# Reading a binder design against a nucleotidyltransferase domain, edit by edit

The target is a Polymerase beta nucleotidyltransferase domain-containing protein.

Target sequence: MLDKDQSAKIVNFAKAYPEISAVYLFGSHALGHPRSKSDIDLGILFHKDMDAFTRISMETEISNLLKKDVDLVDMRKSSPFLCHQIYKYGKFIYHDGSNFPFQFRASSIREYLDTNYLRTKRRANRYG

Starting binder sequence: SKKLREILRKVPREKRKALLELIDEVAEEAREEAEELAKRSPEEVFELQGEVLRELRHEVKKEFRKKFGKGLLAAYAYLMQVVEEAYRETLEAN

Modelled complex:
Amino acid sequence: MLDKDQSAKIVNFAKAYPEISAVYLFGSHALGHPRSKSDIDLGILFHKDMDAFTRISMETEISNLLKKDVDLVDMRKSSPFLCHQIYKYGKFIYHDGSNFPFQFRASSIREYLDTNYLRTKRRANRYG
Amino acid sequence: SKKLREILRKVPREKRKALLELIDEVAEEAREEAEELAKRSPEEVFELQGEVLRELRHEVKKEFRKKFGKGLLAAYAYLMQVVEEAYRETLEAN
Repeated sequence: MLDKDQSAKIVNFAKAYPEISAVYLFGSHALGHPRSKSDIDLGILFHKDMDAFTRISMETEISNLLKKDVDLVDMRKSSPFLCHQIYKYGKFIYHDGSNFPFQFRASSIREYLDTNYLRTKRRANRYG
Repeated sequence: SKKLREILRKVPREKRKALLELIDEVAEEAREEAEELAKRSPEEVFELQGEVLRELRHEVKKEFRKKFGKGLLAAYAYLMQVVEEAYRETLEAN
């Protein structure tokens, strides 16, 4: 869905904001249910908690740059399940060179697997 | 609230009532969705809480842009904060 020019615009945007540690592109079908097909879904990993105004300002700015609606997902405020969907089906667009994206991903995957294991165990017990 | 009053000063007078009504509507919708989700198993809450909030945010974005366009960024951000806080607080309380 993103061409090379659009990807470059996202990278340049992210470089201008030290708060942004990583950016992922993901699609609505990756979340298991259809949404508006015109939206570009971006998962953004921030170094710190961001207020809603700042997140919406960034979302609007990126939307203007790409001339498309953008849905910005704050990965620090997302469930491990949603983060797992982003990691599994998404595309890594940008990172700031720190270890934080790697550490956060590892932590999120561990939490997802712990919960997924319990869910799998419950389902197996139901079938006997 | 002080933040809401500052935001309303920047909103055209004829649109202020519609914004206040939308704020109340989205807060109630967020609480209702959180209450319904909280009735599910802990595993289902874990799986669905993020997606439910994303759907709420998506619907709120559509409603806001339909009524106010793209120009009232502070009001839009406030509305999203209301949705997120109402959802999170209600879900945690249950």

Every structure and every verdict on binding below was computed, read from predicted complexes and the scores of their interfaces, and none was measured in a laboratory.

## Step 1: K61R/A77G

Two binder positions changed. K61, on helix 3, formed a salt bridge with the target's D39, and A77, on helix 4, sat against the target's F53 and I56. Owing to K61R/A77G, the complex was predicted to weaken, so the starting design remained the running best. The model gave no reliable placement for the new side chains. K61R kept the positive charge, while A77G removed a methyl group from a greasy contact, a plausible but unproven source of the loss.

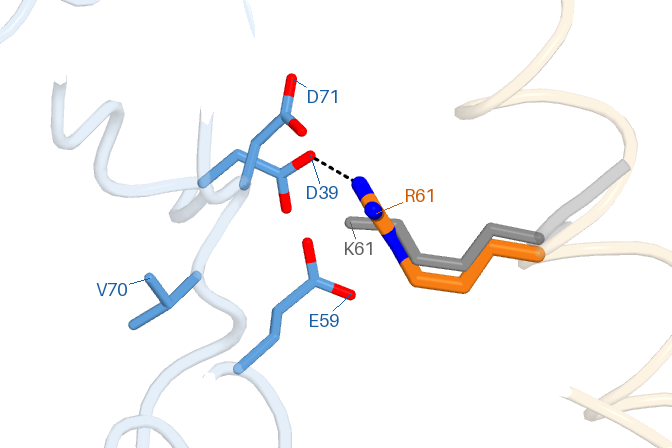
The binder edit K61R near the target's D39, E59, V70 and D71, with the old side chain in gray, the new one in orange and the target's residues in blue. Throughout, dashed lines are the polar contacts of just the one model drawn; a bond that most other predictions lack is treated as absent in the text.

## Step 2: Q49M/K61R/L73K/E84M

K61R returned with three other edits. On helix 3, Q49 only grazed the target's S79. On helix 4, L73 rested on the target's F53, and E84 paired with the target's R55. Here Q49M/K61R/L73K/E84M was examined as a set, and predicted binding to the target was diminished by it. The running best did not change. The new contacts could not be read with confidence. One likely cost was E84M, since methionine has no charge to offer R55, but the edits were not separated.

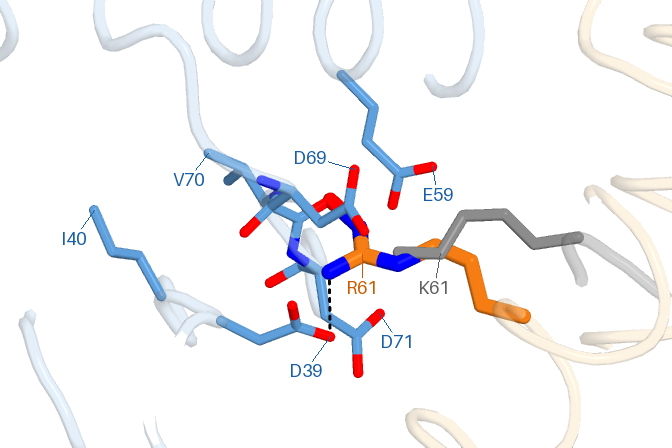
The binder edit K61R near the target's D39, I40, E59, D69, V70 and D71.

## Step 3: F46R/K61R/A77V

F46, on helix 3, lay among the target's P80, F81, Y112 and T115. K61 and A77 had the contacts described in step 1. Introducing F46R/K61R/A77V into the binder lowered its predicted affinity for the target, and the set was dropped. Again, no trustworthy pose emerged. F46R probably hurt, because it put a charged side chain where an aromatic ring had met largely nonpolar neighbors. A77V may have added to the loss.

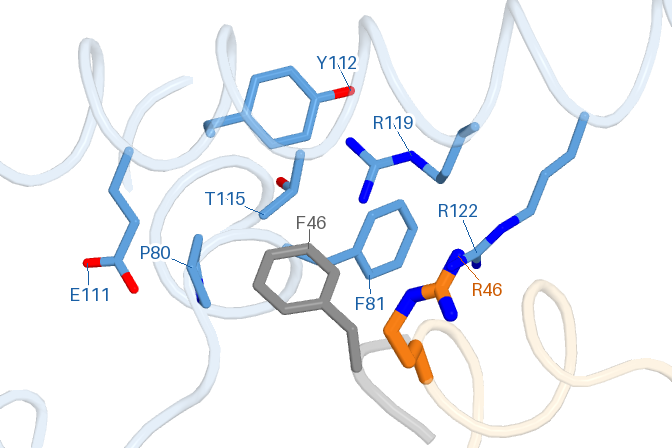
The binder edit F46R near the target's P80, F81, E111, Y112, T115, R119 and R122.

## Step 4: K3R/F46Y/K61R/Q81M

This set began from the same starting design. K3, on helix 1, had no steady contact with the target, and Q81, on helix 4, only brushed the target's A52. F46 and K61 were as before. What was modeled in this case was K3R/F46Y/K61R/Q81M, and it appeared to enhance binding to the target. All four edits were carried forward.

Y46 now hydrogen-bonded to the target's T115 and to the backbone of its F81, while still lying against F81, T115 and R119. R61 kept the salt bridge with D39, M81 rested on A52, and R3 lightly met F53. Elsewhere, the binder's R54 lost its salt bridge with D71. A likely reason for the gain is that tyrosine kept the ring and added a polar hydroxyl, though the other edits may have shared in it.

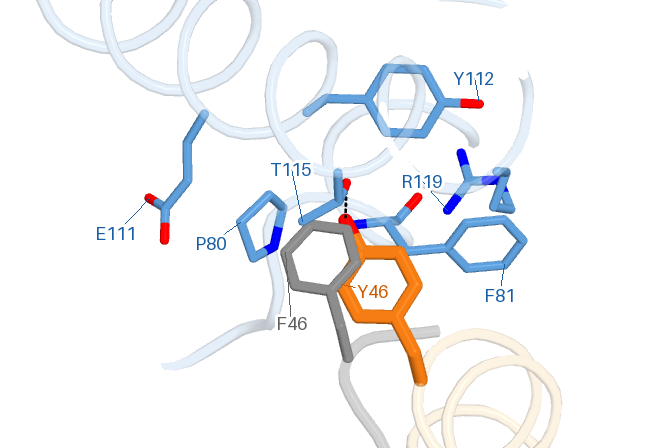
The binder edit F46Y near the target's P80, F81, E111, Y112, T115 and R119.

## Step 5: Y46M/R57Y

Y46 had the contacts just described. R57, also on helix 3, formed salt bridges with the target's E59 and D71, although it sat close to the like-charged R55 of the target. Assuming the binder acquired Y46M/R57Y, the complex with the target was predicted to be far less stable. The running best stood. The new pose was unreliable, but the pair gave up both the tyrosine hydroxyl and a positive charge facing two acids, which probably explains much of the drop.

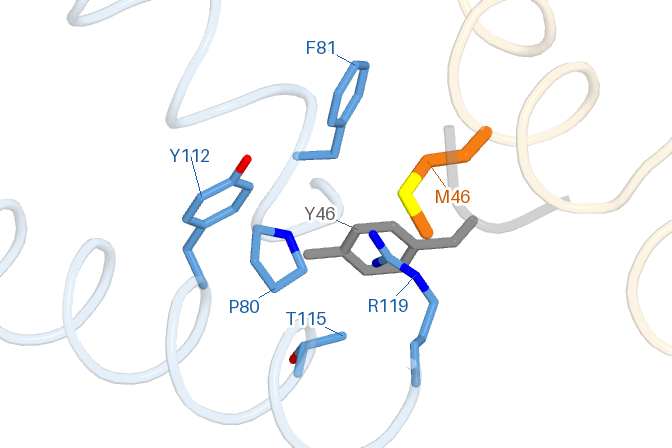
The binder edit Y46M near the target's P80, F81, Y112, T115 and R119.

## Step 6: E47M/R61E/A74M/E84V

On helix 3, E47 lay against the target's F81 and paired with its R119, while R61 paired with D39. On helix 4, A74 lightly met F53 and E84 paired with R55. Owing to E47M/R61E/A74M/E84V, the complex was predicted to weaken severely, and none of the edits was kept. No dependable contacts could be read. The set removed or reversed three charges that had faced opposite charges on the target, a likely cause of the fall.

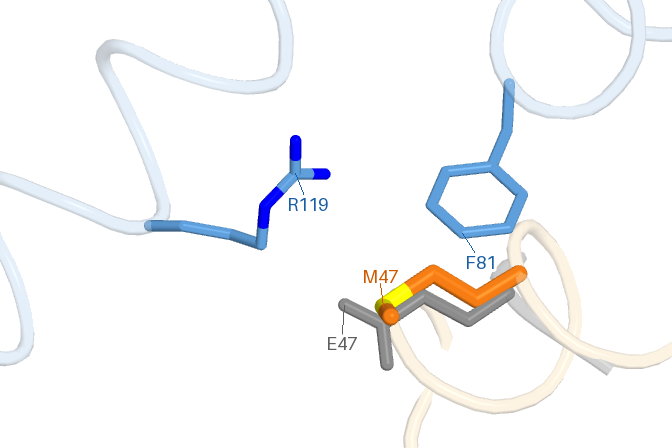
The binder edit E47M, laid onto the earlier design's pose, near the target's F81 and R119.

## Step 7: H58Y/E63A/L73D

On helix 3, H58 hydrogen-bonded to the target's D39, and E63 touched nothing steadily. On helix 4, L73 now lay against the target's S57 and T60. Here H58Y/E63A/L73D was examined, and predicted binding to the target was enhanced by it. All three edits joined the running best.

D73 stayed against T60 and gained a hydrogen bond to N64. Y58 and A63 had no steady contacts, and the binder's E43 lost its salt bridge with R122. Aspartate probably suited these polar neighbors better than leucine, but the edits were not tested apart.

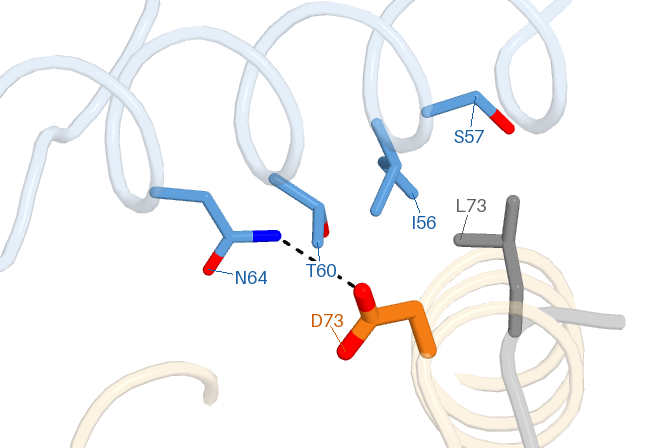
The binder edit L73D near the target's I56, S57, T60 and N64.

## Step 8: R3A/E43R/R57L/R61W

R3, on helix 1, lay against the target's F53. On helix 3, E43 lay against R119, R57 paired with E59 and D71, and R61 paired with D71 while resting on D69. Introducing R3A/E43R/R57L/R61W into the binder greatly lowered its predicted affinity for the target, so the running best was unchanged. The new pose was not reliable. The likely problem was charge: two arginines near acids were lost, and a new one was placed near the target's R119.

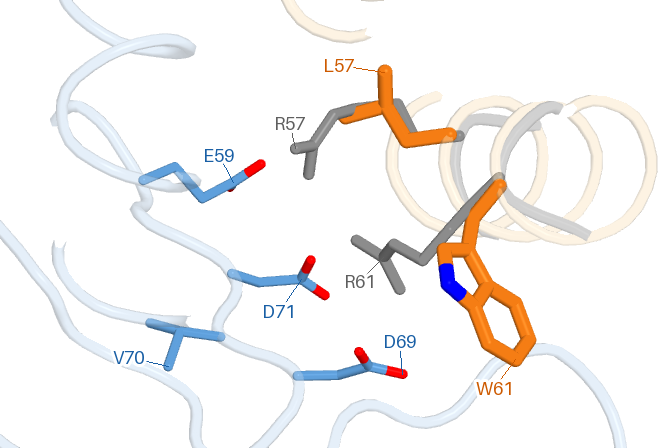
The binder edits R61W and R57L, laid onto the earlier design's pose, near the target's E59, D69, V70 and D71.

## Step 9: I7L/E84L

I7, on helix 1, made slight contact with the target's F53, and E84, on helix 4, paired with its R55. What was modeled in this case was I7L/E84L, and it appeared to impair binding to the target badly. Neither edit was kept. The contacts of the new residues stayed uncertain. Leucine cannot replace glutamate's charge opposite R55, which is the likelier cost, though I7L was not tested alone.

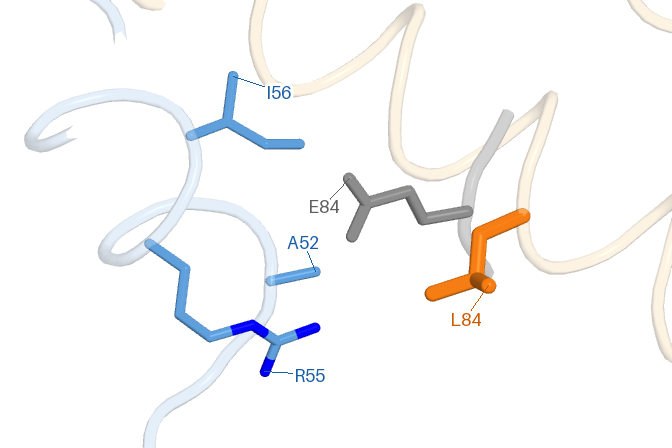
The binder edit E84L near the target's A52, R55 and I56.

## Step 10: E43Q/Y46H/E55M

All three positions are on helix 3. E43 lay against the target's R119, E55 lightly met R35, and Y46 touched S79, P80, F81, T115 and R119, with a hydrogen bond to T115. Assuming the binder acquired E43Q/Y46H/E55M, the complex with the target was predicted to be less stable, and the running best held.

H46 kept only S79, while Q43 and M55 had no steady contacts. Small gains by the binder's R54 and Y58 did not make up for this. The smaller histidine ring probably could not cover what tyrosine had.

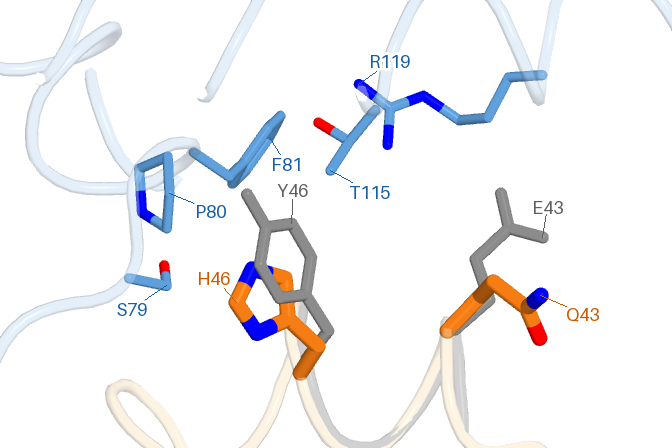
The binder edits Y46H and E43Q near the target's S79, P80, F81, T115 and R119.

## Step 11: R61K

This edit stood alone. R61, on helix 3, rested on the target's D69 and paired with its D71. Owing to R61K, the complex was predicted to weaken, and arginine stayed. K61 paired with D69 instead, and the neighboring R65 of the binder lost its own salt bridge with D69. Both residues carry a positive charge, so charge alone does not account for the result. Arginine's larger charged group may have served these acids better.

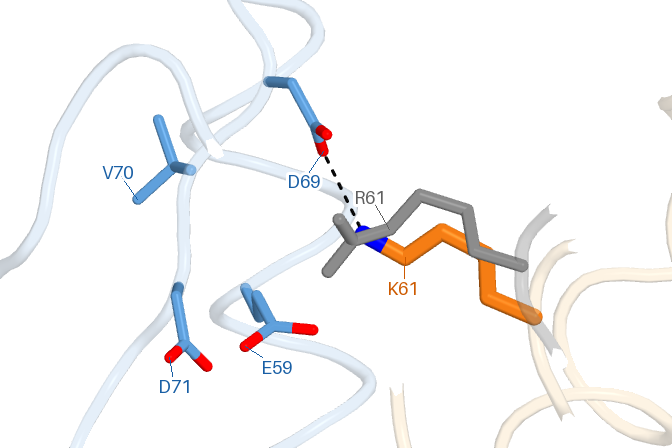
The binder edit R61K near the target's E59, D69, V70 and D71.

## Step 12: Q49E

Another single edit: Q49, on helix 3, had no steady contact with the target. Here Q49E was examined, and predicted binding to the target was enhanced by it. E49 entered the running best. It only grazed S79. Farther off, the binder's R3 gained a salt bridge with D51, and Y78 came to rest on F53. The local contact is too slight to explain the gain.

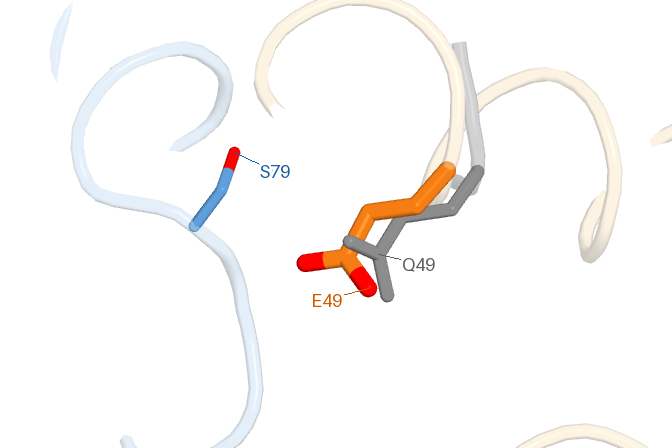
The binder edit Q49E near the target's S79.

## Step 13: R65Y

R65, on helix 3, formed a salt bridge with the target's D69. Introducing R65Y, alone, into the binder lowered its predicted affinity for the target, so R65 was retained. Y65 made no steady contact, and two contacts elsewhere also went: R3 with D51, and M81 with F53. The simplest inference is that an uncharged tyrosine could not replace arginine opposite an acid.

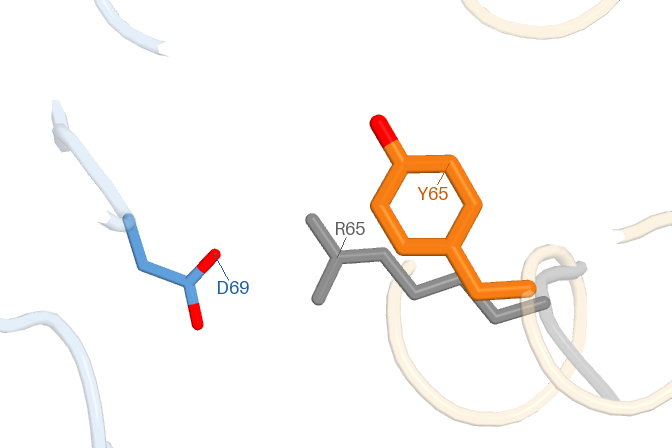
The binder edit R65Y near the target's D69.

## Step 14: I7V/E92A

I7, on helix 1, lay against the target's F53. E92, on helix 4, had no steady contact. What was modeled in this case was I7V/E92A, and it appeared to enhance binding to the target. Both edits were carried forward. V7 still met F53, and A92 still touched nothing steadily, so the contacts do not explain the improvement.

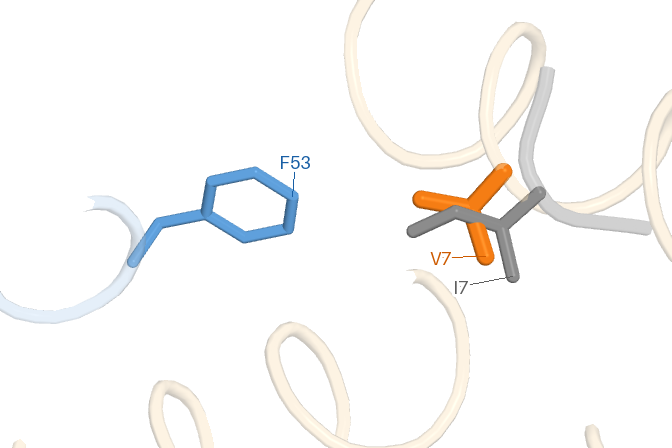
The binder edit I7V near the target's F53.

## Step 15: E55A

E55, on helix 3, made slight contact with the target's H33. Assuming the binder acquired E55A, the complex with the target was predicted to be about as stable as before, and the running best kept E55. A55 made an equally slight contact with R35. With so little at stake on either side, a near tie is unsurprising.

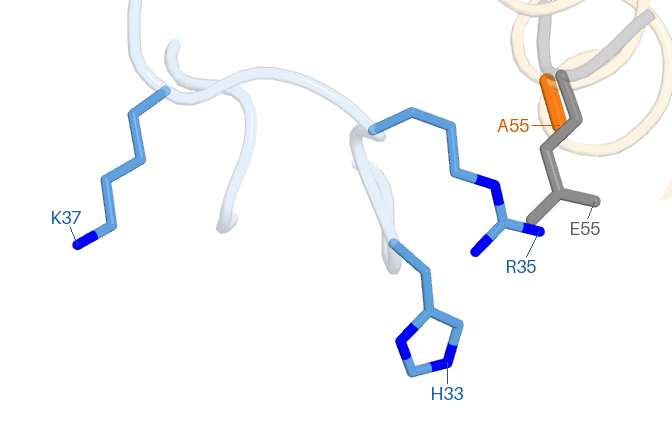
The binder edit E55A near the target's H33, R35 and K37.

## Step 16: E49F/Y58Q

Both positions are on helix 3. E49 grazed the target's S79, and Y58 lay against its K37. Owing to E49F/Y58Q, the complex was predicted to weaken greatly, and both edits were discarded. F49 made fuller contact with S79, and Q58 exchanged K37 for a hydrogen bond to D39. These local contacts do not account for so large a loss.

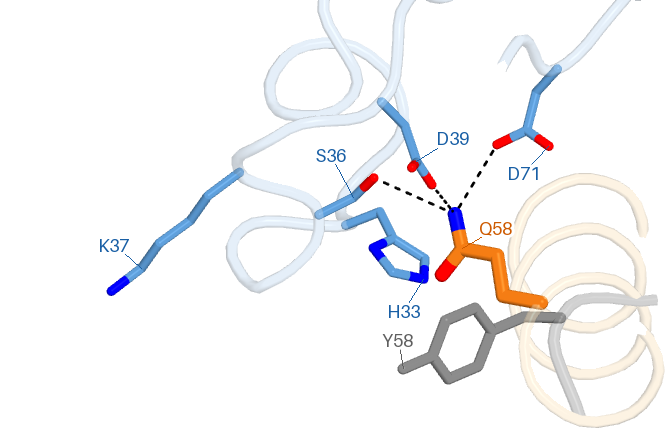
The binder edit Y58Q near the target's H33, S36, K37, D39 and D71.

## Step 17: V26A/E49Q/Y58F

V26, on helix 2, had no steady contact with the target, while E49 and Y58 were as in step 16. Here V26A/E49Q/Y58F was examined, and predicted binding to the target was diminished by it. The running best was unchanged. F58 still lay against K37, but Q49 lost touch with S79, and the binder's R54 lost its contact with L31. E49Q undid the edit of step 12, which may be part of the reason.

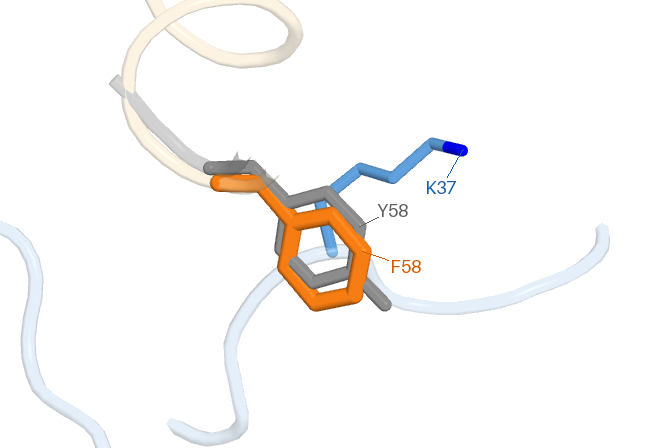
The binder edit Y58F near the target's K37.

## Step 18: L53F/K70R/M80G/E85F

L53 on helix 3, K70 in a loop and E85 on helix 4 had no steady contacts with the target. M80, on helix 4, lay against its I56. Introducing L53F/K70R/M80G/E85F into the binder raised its predicted affinity for the target, and all four edits were kept.

G80 only just reached I56, and the other three new residues still made no steady contact. Elsewhere, the binder's E47 regained its salt bridge with R119, and R57 settled on I56 but lost its pairing with D71. These mixed changes do not clearly explain the gain.

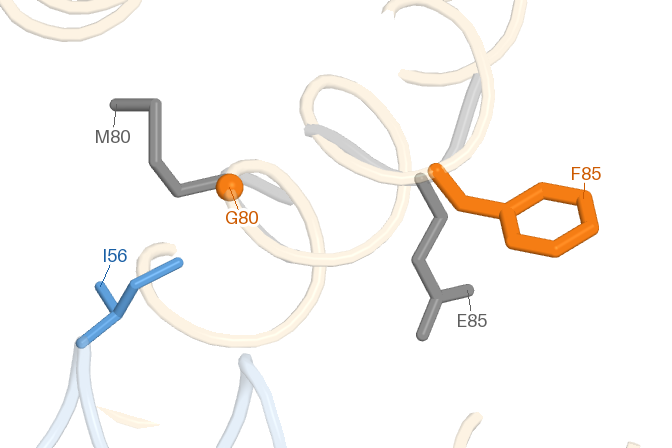
The binder edits M80G and E85F near the target's I56.

## The final design

The design from step 18 was the overall best, and it was predicted to bind far better than the start.

Final binder sequence: SKRLREVLRKVPREKRKALLELIDEVAEEAREEAEELAKRSPEEVYELEGEVFRELRYEVRKAFRKKFGRGLDAAYAYLGMVVEFAYRETLAAN

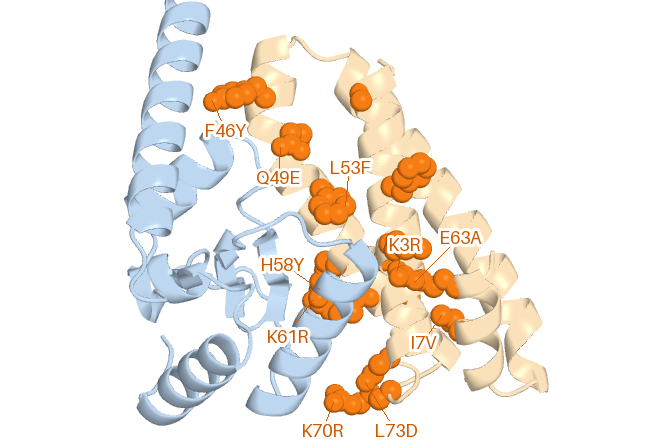
The whole final complex, with the target in pale blue, the binder in pale orange and the side chains that differ from the start as orange spheres.

## What this target wants from a binder

The predictions favor a helix 3 that matches the target's charges. Arginines at binder positions 54, 57, 61 and 65 face acids among the target's D41, E59, D69 and D71. The evidence is firmest at 61 and 65, where R61K and R65Y each lost alone. Replacements of R57 lost only in company, and R54 was never changed.

Acidic side chains are favored where the target is basic: E43 and E47 near R119, and E84 beside R55. Every replacement tried at these three positions came in a losing set, so their individual weights remain unknown. E49 is also favored, since Q49E helped alone, although its contacts do not show why.

Position 46 calls for an aromatic ring with a hydroxyl. Tyrosine arrived in a winning set, while arginine, methionine and histidine all appeared in losing ones. On helix 4, a small alanine at 77 fits against F53 and I56, and both glycine and valine there belonged to losing sets. Position 73 seems to suit aspartate near T60, though that edit also had company.

The main things to avoid are uncharged or like-charged residues opposite the target's charged ones, and the loss of Y46. Position 55 is more forgiving, as E55A changed little. The gains that came with I7V/E92A and with the edits of step 18 are a caution: visible contacts do not explain every predicted improvement.